# Mutating an antibody against a colicin D immunity domain

The target was a colicin D immunity protein domain-containing protein from a Gammaproteobacteria bacterium.

Target sequence: MITINLRESLIDLLRIIASVDEQLNYEKRVPIENVLDELICGWFDDLYNPNTTLFETAFNSQERRELDRFNYFFEKYVESIPDSPKLIDLQTSDEWKKIQSLANDTINKCGWDE

Starting antibody Fv, numbered sequentially along each chain: VH: DVQLQESGPSLVKPSQTLSLTCSVTGDSITSGSWSWIRKFPGNRLEYMGYVSIVGYPYYNPSLKSRISITRDTSKNQYYLDLNSVTTEDTATYYCANNRMGYWGQGTLVTVSA VL: DIVLTQSPATLSVTPGNSVSLSCRASQSASFLFHWYQQKSHESPRLLIKFRSKLASGIPSRFSGSGSGTDFTLSINSVETEDFGMYFCQQHSGQSRTFGGGTKLEIK

The two are predicted to dock like this:
């Protein structure tokens, strides 16, 4: 049960990262100050803990390799994004578009597109 | 806004278990991850661990054999249990959300015979 | 774990002057690097997140900089309410550690 919750929560977060519309819906649903900051914290602080038994049970080895690749580039590109941008400005950023594309690629390679 | 409040004993004897409660108001504890931090005499801070948004705990390796962090979603509370305490566990204990933007006021716990 | 070494341990300053507080990491730290303030009898307060981003409600006289192993908190024109303890914190995977702190006190 906890393993299924981690898997579903991480995939759902990745879907929000991958989609302009999901990011807009996310902003409306939750009382948050900044979407980018919440997605960063959701990923790096809350859900992406790859060196744990729970994570290794929740995702197979191919999925973990794809998530590790996404994590590397997410960290790399997010460092170049201006501090706490408004969502509309974030969505026009070249760096954010790359992150969205990588999230989509990860979803497709892992078969998580529904 | 989110508010956190620690509660529990202020004095614990060596070898006993230190048990603290954090009550969260203004948000559901299922909406985030929740941490325990302590400050020793001499102002050194130690991150102890957290319970994640999915209810799974993560612990500082230095404490892993002695620490338990759990939550009760029906009470909107999360808990610290620290086993086999010594006088070196005397500290002010804080609960905080895992991003550490919201902190409780802290509770001093003294471990003394 | 990454060890964070803050210097100086104590910094005495006259209000109105500017200061810089140093935090050095034992190995390269990620952008998940934060600064906290703790005044006497208060809980810690997040000042700077992600190396350089001001947290909500923090005055613009505070700024953060650095990367890799060397990080700096700067306070331009110190005010009397700024005296207290300052801590750096890093996050690498599940490893979250604090520096030993710098006490900012009135000269």
């Amino acid at each position: 049960m906890i393993t299924i919750n981690l898997r579903e929560s991480l995939i759902d977060l990745l879907r929000i990262i991958a989609s302009v519309d999901e990011q807009l819906n996310y902003e409306k649903r939750v009382p948050i100050e900044n979407v980018l900051d919440e997605l960063i914290c959701g990923w790096f602080d809350d859900l992406y803990n790859p060196n744990t038994t729970l994570f290794e049970t929740a995702f197979n080895s191919q999925e973990r390799r794809e998530l590790d690749r996404f994590n590397y580039f997410f960290e790399k590109y997010v460092e170049s994004i201006p501090d706490s941008p408004k969502l509309i400005d974030l969505q026009t950023s070249d760096e954010w578009k790359k992150i969205q594309s990588l999230a989509n690629d990860t979803i497709n390679k892992c078969g998580w597109d529904e | 806004d989110v508010q956190l409040q620690e509660s529990g004993p202020s004095l614990v004897k060596p070898s006993q278990t230190l048990s603290l409660t954090c009550s969260v108001t203004g948000d559901s504890i299922t909406s985030g991850s929740w941490s325990w931090i302590r400050k020793f005499p001499g102002n050194r801070l130690e991150y102890m661990g957290y319970v994640s948004i999915v209810g799974y705990p993560y612990y500082n390796p230095s404490l892993k054999s002695r620490i338990s962090i759990t939550r009760d979603t029906s009470k909107n509370q999360y808990y610290l249990d620290l086993n086999s305490v010594t006088t070196e566990d005397t500290a002010t204990y804080y609960c905080a959300n895992n991003r550490m933007g919201y902190w409780g006021q802290g509770t001093l716990v003294t471990v003394s015979a | 774990d990454i060890v964070l070494t803050q210097s100086p341990a104590t910094l005495s300053v006259t209000p109105g002057n500017s200061v810089s507080l140093s935090c050095r990491a034992s190995q390269s730290a990620s952008f998940l690097f934060h600064w906290y303030q703790q005044k006497s009898h208060e809980s810690p307060r997040l000042l700077i997140k992600f190396r350089s981003k001001l947290a909500s409600g923090i005055p613009s006289r505070f700024s953060g900089s650095g990367s890799g192993t060397d990080f700096t908190l700067s306070i331009n024109s110190v005010e009397t309410e700024d005296f207290g303890m300052y801590f750096c914190q890093q996050h690498s995977g599940q490893s979250r550690t604090f520096g030993g702190g710098t006490k900012l006190e009135i000269k």

All structures here came from a model, and the binding effects were predicted from them rather than measured.

## 1. Heavy S33H

With heavy S33H, the binder was predicted to hold the target less firmly. The serine, in CDR-H1, had hydrogen-bonded to target D46, and the histidine reached both D45 and D46. Nearby, however, heavy N98 lost its bond to the target's D45 backbone, heavy Y58 left target T52, and the bond to target N49 passed from heavy Y50 to Y58. The larger ring may have gained its extra reach at its neighbors' expense. The starting design remained the incumbent.

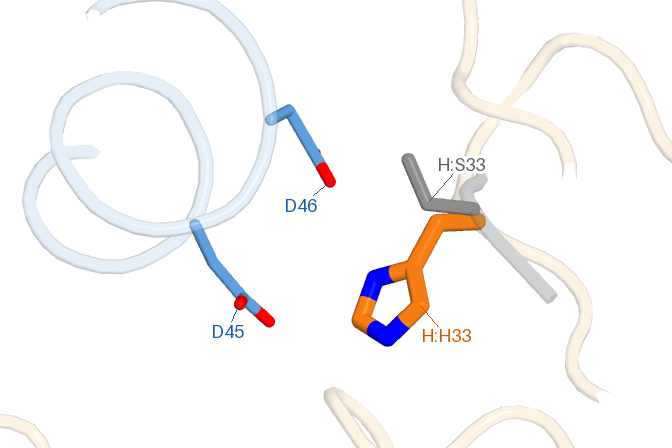
Heavy S33H beside target D45 and D46, with the old side chain in gray, the new one in orange and the target's residues in blue. Each close-up shows one of several predicted models, with close polar atoms joined by dashes; a bond that most other predictions lack is treated as absent in the text.

## 2. Heavy N98R

Bearing heavy N98R, the binder was expected to bind with about the same strength. This CDR-H3 asparagine had hydrogen-bonded to the backbone of target D45. Arginine instead formed salt bridges with target E38 and D46, bonded to the E38 backbone and lay against C41.

Positive charge suits such an acidic helix, but heavy Y50 and Y58 lost their contacts with target N49 and T52, and light K53 left target D83. Gains and losses seemed to cancel, and the mutation was not kept.

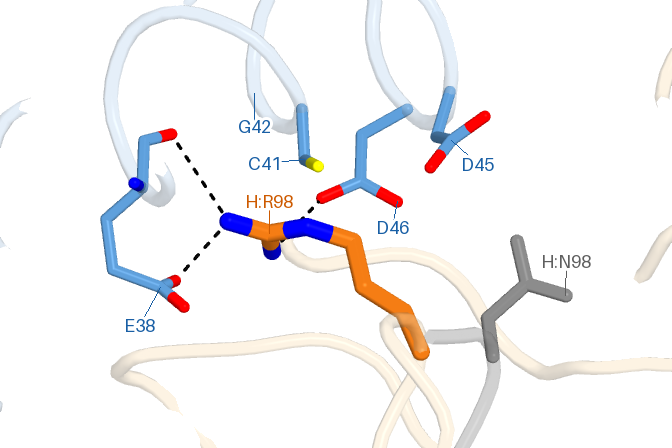
Heavy N98R with target E38, C41, G42, D45 and D46.

## 3. Light F31Y/L32T/R51F/Q94L

For light F31Y/L32T/R51F/Q94L, the model expected binding to fall. Light F31, in CDR-L1, had nestled among target I40, F44, E75, V78 and E79, whereas tyrosine retained only E75. Next door, threonine still touched target F44. In CDR-L2, phenylalanine rested against target E79 but could not replace the arginine's salt bridge, while the CDR-L3 leucine picked up target T52. Heavy Y50 also lost its bond to the target's D45 backbone.

Poorer hydrophobic packing and the missing charge pair were both plausible causes, though this mutant could not separate them. The incumbent stayed.

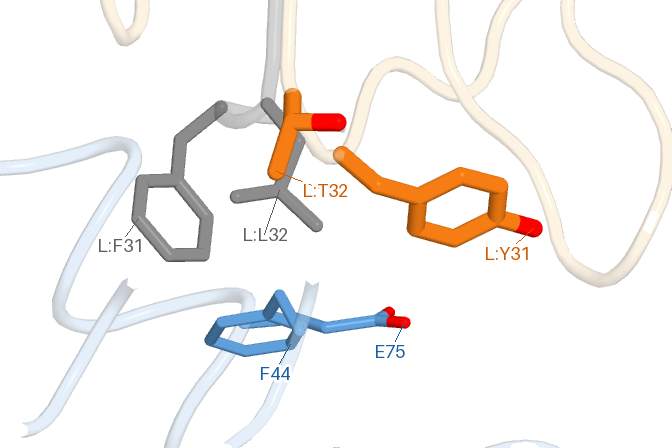
Light F31Y/L32T with target F44 and E75, the old binder superimposed on the new pose.

## 4. Light L32F

When light L32F went into the binder, predicted affinity fell. Leucine had touched target F44, and phenylalanine extended that contact to I40 and D45. Across the interface, though, heavy Y50, V54 and Y58 lost their contacts with target N49, L6 and T52, respectively. The added bulk may have shifted how the whole antibody sat, so leucine was retained.

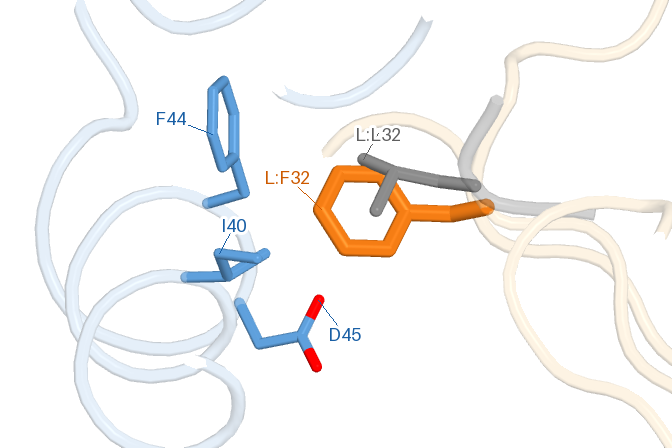
Light L32F with target I40, F44 and D45.

## 5. Light F31W

The binding outlook for light F31W was likely negative. Tryptophan preserved the phenylalanine's contacts with target I40, F44, V78 and E79 but dropped E75, and nothing else changed notably. That small difference did not fully explain the result. One reading was that this largely hydrophobic patch between helices fitted a plain phenyl ring better than a larger, partly polar one. Light F31 stayed.

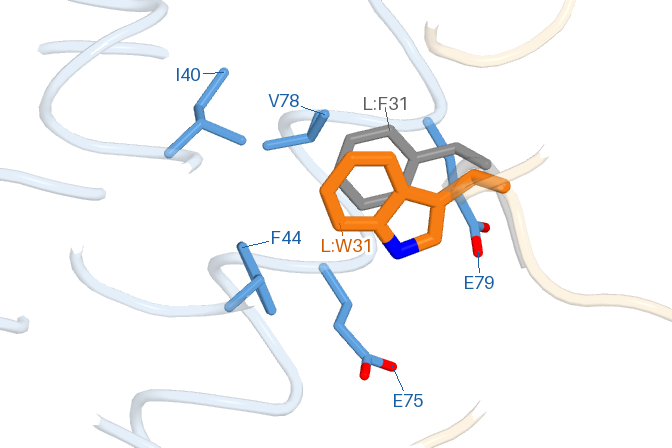
Light F31W with target I40, F44, E75, V78 and E79.

## 6. Heavy Y50D and light F31Y/F50L/G93R

Modeled here was heavy Y50D with light F31Y/F50L/G93R, and the combination appeared to impair binding severely. In the incumbent, heavy Y50 in CDR-H2 hydrogen-bonded to target N49 and the D45 backbone, light F31 filled its hydrophobic patch, and light F50 leaned on target I40. Light G93 had no consistent partner.

The model could not place this mutant reliably, so its new contacts were unknown. An aspartate near target D45 and D46 might well be repelled, but no single mutation could be blamed. None was carried forward.

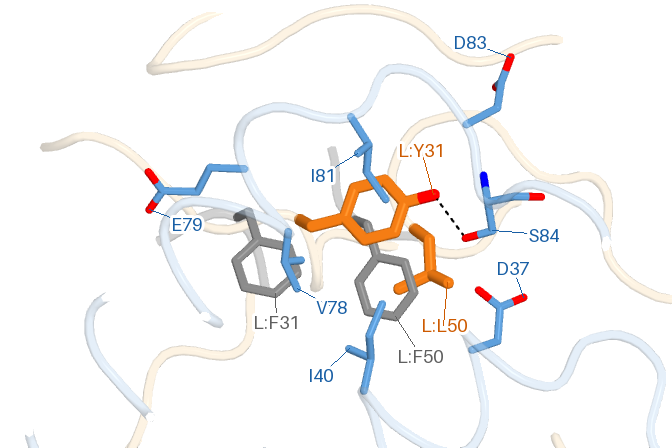
Light F31Y/F50L with target D37, I40, V78, E79, I81, D83 and S84.

## 7. Light F50R/Q94E

With light F50R/Q94E, the binder was predicted to hold the target more firmly. At light position 50, in CDR-L2, arginine kept the phenylalanine's contact with target I40 and added a salt bridge to D37. Its long stem can pack against a hydrophobic side chain while its tip pairs with a carboxylate.

Light Q94 had only grazed the target, as did the glutamate, and light H91 lost some packing against target D45. The new salt bridge was the likelier source of the gain, although neither mutation was tested alone. This mutant became the incumbent.

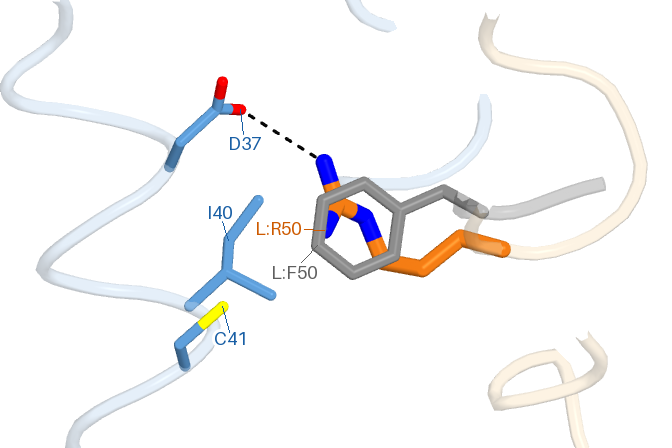
Light F50R with target D37, I40 and C41.

## 8. Heavy Y58G and light L32V

Bearing heavy Y58G and light L32V, the binder was expected to bind far less strongly. Heavy Y58, in CDR-H2, had covered the target loop carrying N49 and T52, and glycine made no lasting contact there. Light V32 still reached target F44, but heavy V54 slipped off target N5.

New contacts from light K49 to target D83 and light E94 to target T52 did not compensate. Losing the aromatic ring looked the more damaging change, though the valine may have contributed. Both mutations were dropped.

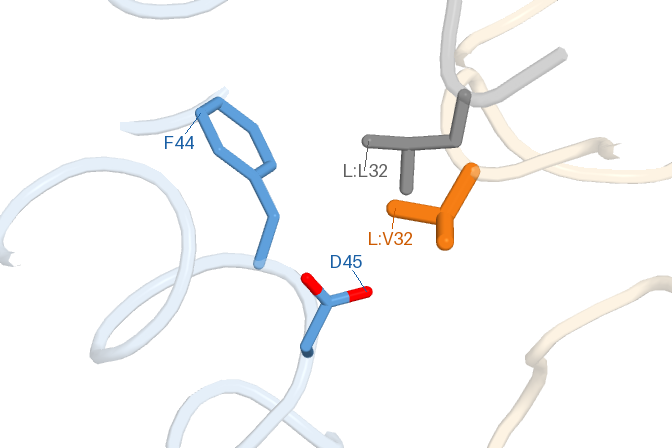
Light L32V with target F44 and D45.

## 9. Heavy S33E/Y50R/S52T/Y58I

For heavy S33E/Y50R/S52T/Y58I, the model expected binding to fall sharply. Glutamate replaced the serine's hydrogen bond to target D46 with a negative charge close to both D45 and D46. Heavy Y50 had been bonding to target N49 and the backbones of D45 and D46, of which arginine kept only the D45 bond. Threonine made closer contact with target D46, but isoleucine merely brushed the surface where heavy Y58 had packed.

Heavy N98 also lost its backbone bond, and heavy V54 left target N5. Repulsion and the loss of both tyrosines probably outweighed a salt bridge gained between light R96 and target D45. The incumbent was unchanged.

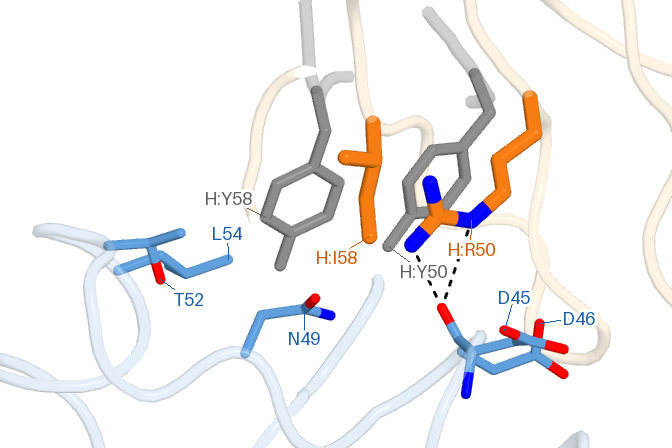
Heavy Y50R/Y58I with target D45, D46, N49, T52 and L54.

## 10. Heavy R99K

When heavy R99K went into the binder, predicted affinity rose. In the incumbent, this CDR-H3 arginine formed salt bridges with target E38 and D46 and touched C41. Lysine kept E38 and C41 but released D46.

The contacts around target D46 then rearranged: heavy Y50 and I53 packed against it and the I53 backbone bonded to it, while heavy S33 lost its hydrogen bond. The slimmer cation may have let CDR-H2 settle closer without giving up the E38 pairing. This mutant took over as the incumbent.

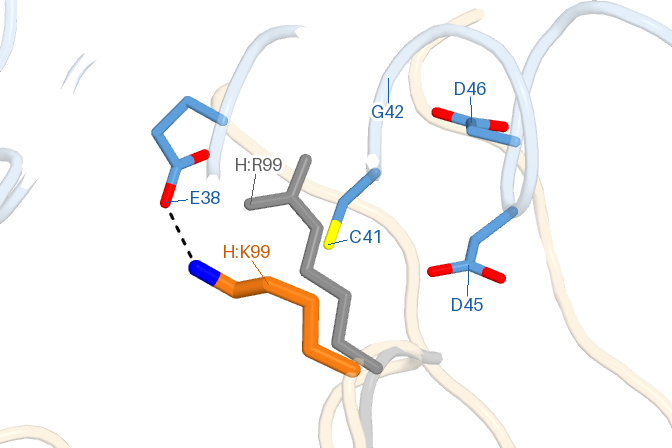
Heavy R99K with target E38, C41, G42, D45 and D46.

## 11. Heavy I53S

The binding outlook for heavy I53S was likely neutral. The CDR-H2 isoleucine had packed against target D46 and L47. Serine gave that up, kept the backbone bond to D46 and added another through its hydroxyl, while heavy N98 gained contact with target D45. Hydrophobic packing and hydrogen bonding seemed a roughly even trade here, and the incumbent stood.

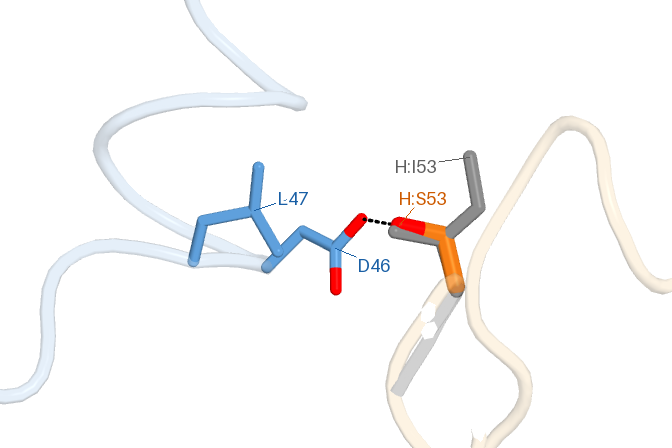
Heavy I53S with target D46 and L47.

## 12. Heavy I53S and light S30T/K53R/S92K

This model combined heavy I53S with light S30T/K53R/S92K, which together appeared to enhance binding. The heavy serine again hydrogen-bonded to target D46. In CDR-L1, threonine packed against target E75, which light S30 had hardly reached. In CDR-L2, arginine preserved the lysine's bond to the target's I81 backbone and its contact with D83, and added a salt bridge to D83. Light position 92 made no regular contact before or after. Elsewhere, heavy S33 and light H91 gained packing against target D46 and D45, respectively.

Since heavy I53S had been neutral alone, the gain probably depended on the light mutations, though their shares were unresolved. All four passed into the new incumbent.

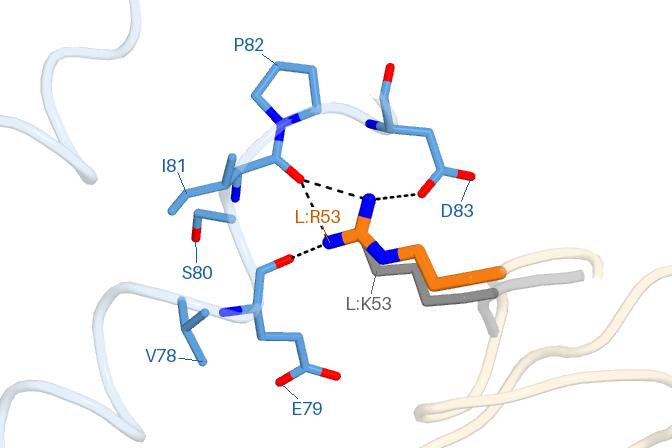
Light K53R with target V78, E79, S80, I81, P82 and D83.

## 13. Heavy Y58W

With heavy Y58W, the binder was predicted to hold the target less firmly. Tryptophan stayed on target N49 but lost T52. Light R53 and R96 lost their bonds to the target's I81 and D45 backbones, and light H91 lost packing against D45, despite gains that included a salt bridge from light R50 to target D83.

Together with the glycine and isoleucine mutants, this suggested that the target loop suited tyrosine's particular shape, and that bulk alone was not enough. The tyrosine was kept.

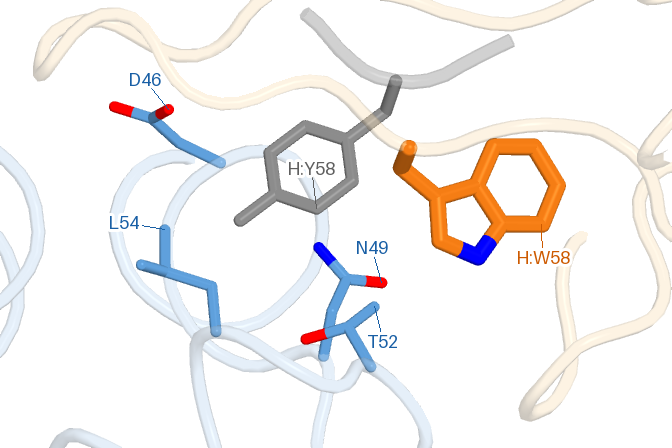
Heavy Y58W with target D46, N49, T52 and L54.

## 14. Heavy S33D/Y50K and light R51L/L54A

Bearing heavy S33D/Y50K and light R51L/L54A, the binder was expected to bind less strongly. Aspartate touched target D46 as serine had, but brought like charges together. Lysine retained only heavy Y50's bond to the target's D45 backbone, abandoning D46 and N49, and heavy N98 lost its own backbone bond.

On the light chain, leucine forfeited the arginine's salt bridge and packing with target E79, while position 54 had little contact either way. Several liabilities from earlier mutants recurred here, none in isolation, and the incumbent remained.

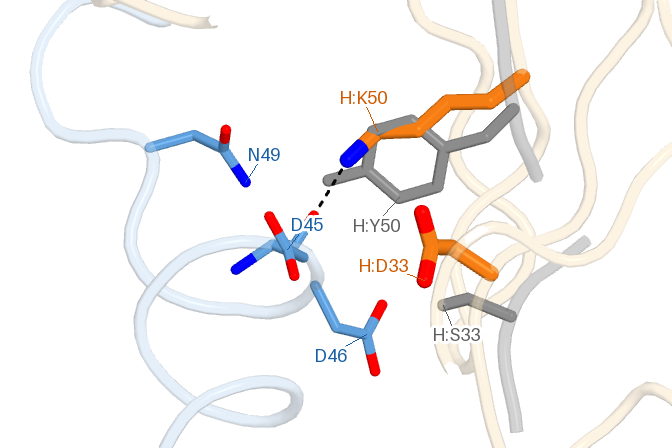
Heavy S33D/Y50K with target D45, D46 and N49.

## 15. Light R96I

For light R96I, the model expected binding to fall. This CDR-L3 arginine had hydrogen-bonded to the backbone of target D45. Isoleucine made no stable contact, and light H91 also lost its packing against D45. A short hydrophobic side chain could offer this acidic spot neither a hydrogen bond nor a positive charge, which probably explained the drop. The arginine stayed.

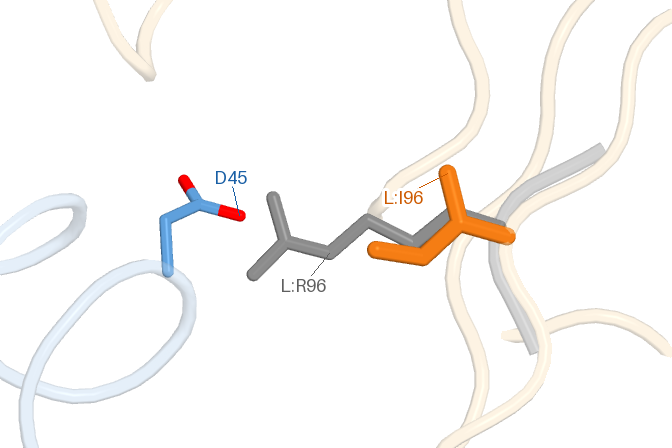
Light R96I with target D45.

## The best design and what the target wants

The best design was mutant 12, carrying heavy I53S/R99K and light S30T/F50R/K53R/S92K/Q94E. Its interface was modeled with confidence, and its predicted binding was far better than that of the starting antibody.

Final sequence: VH: DVQLQESGPSLVKPSQTLSLTCSVTGDSITSGSWSWIRKFPGNRLEYMGYVSSVGYPYYNPSLKSRISITRDTSKNQYYLDLNSVTTEDTATYYCANNKMGYWGQGTLVTVSA VL: DIVLTQSPATLSVTPGNSVSLSCRASQSATFLFHWYQQKSHESPRLLIKRRSRLASGIPSRFSGSGSGTDFTLSINSVETEDFGMYFCQQHKGESRTFGGGTKLEIK

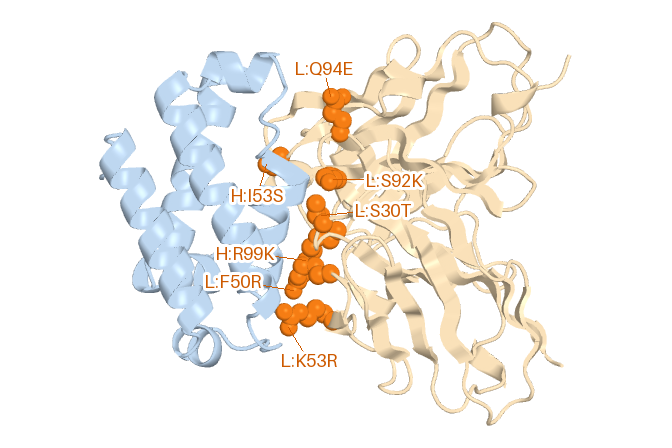
The whole final complex, with the target in pale blue, the binder in pale orange and side chains that differ from the start as orange spheres.

The predictions favored positive side chains placed directly against the target's acids: light K49 and R50 at D37, light R51 at E79, light R53 at D83, and heavy K99, in preference to arginine, at E38. Around target D45 and D46, they favored hydrogen bonding from heavy Y50 and N98 and light H91 and R96, with a small, uncharged serine at heavy 33. Heavy 53 accepted either serine or isoleucine.

Packing positions called for the right shape: phenylalanine at light 31 for the patch around target I40, F44 and V78, leucine beside it at light 32, and tyrosine at heavy 58 over target N49 and T52. Heavy V54 and Y56, never mutated, covered target N5, I2 and L54.

The models argued against enlarging heavy 33 or 58 or light 31 or 32, and against stripping the arginine from light 96. On the less direct evidence of combined mutants, they also disfavored acids beside target D45 and D46, replacing heavy Y50, and removing the charge at light 51.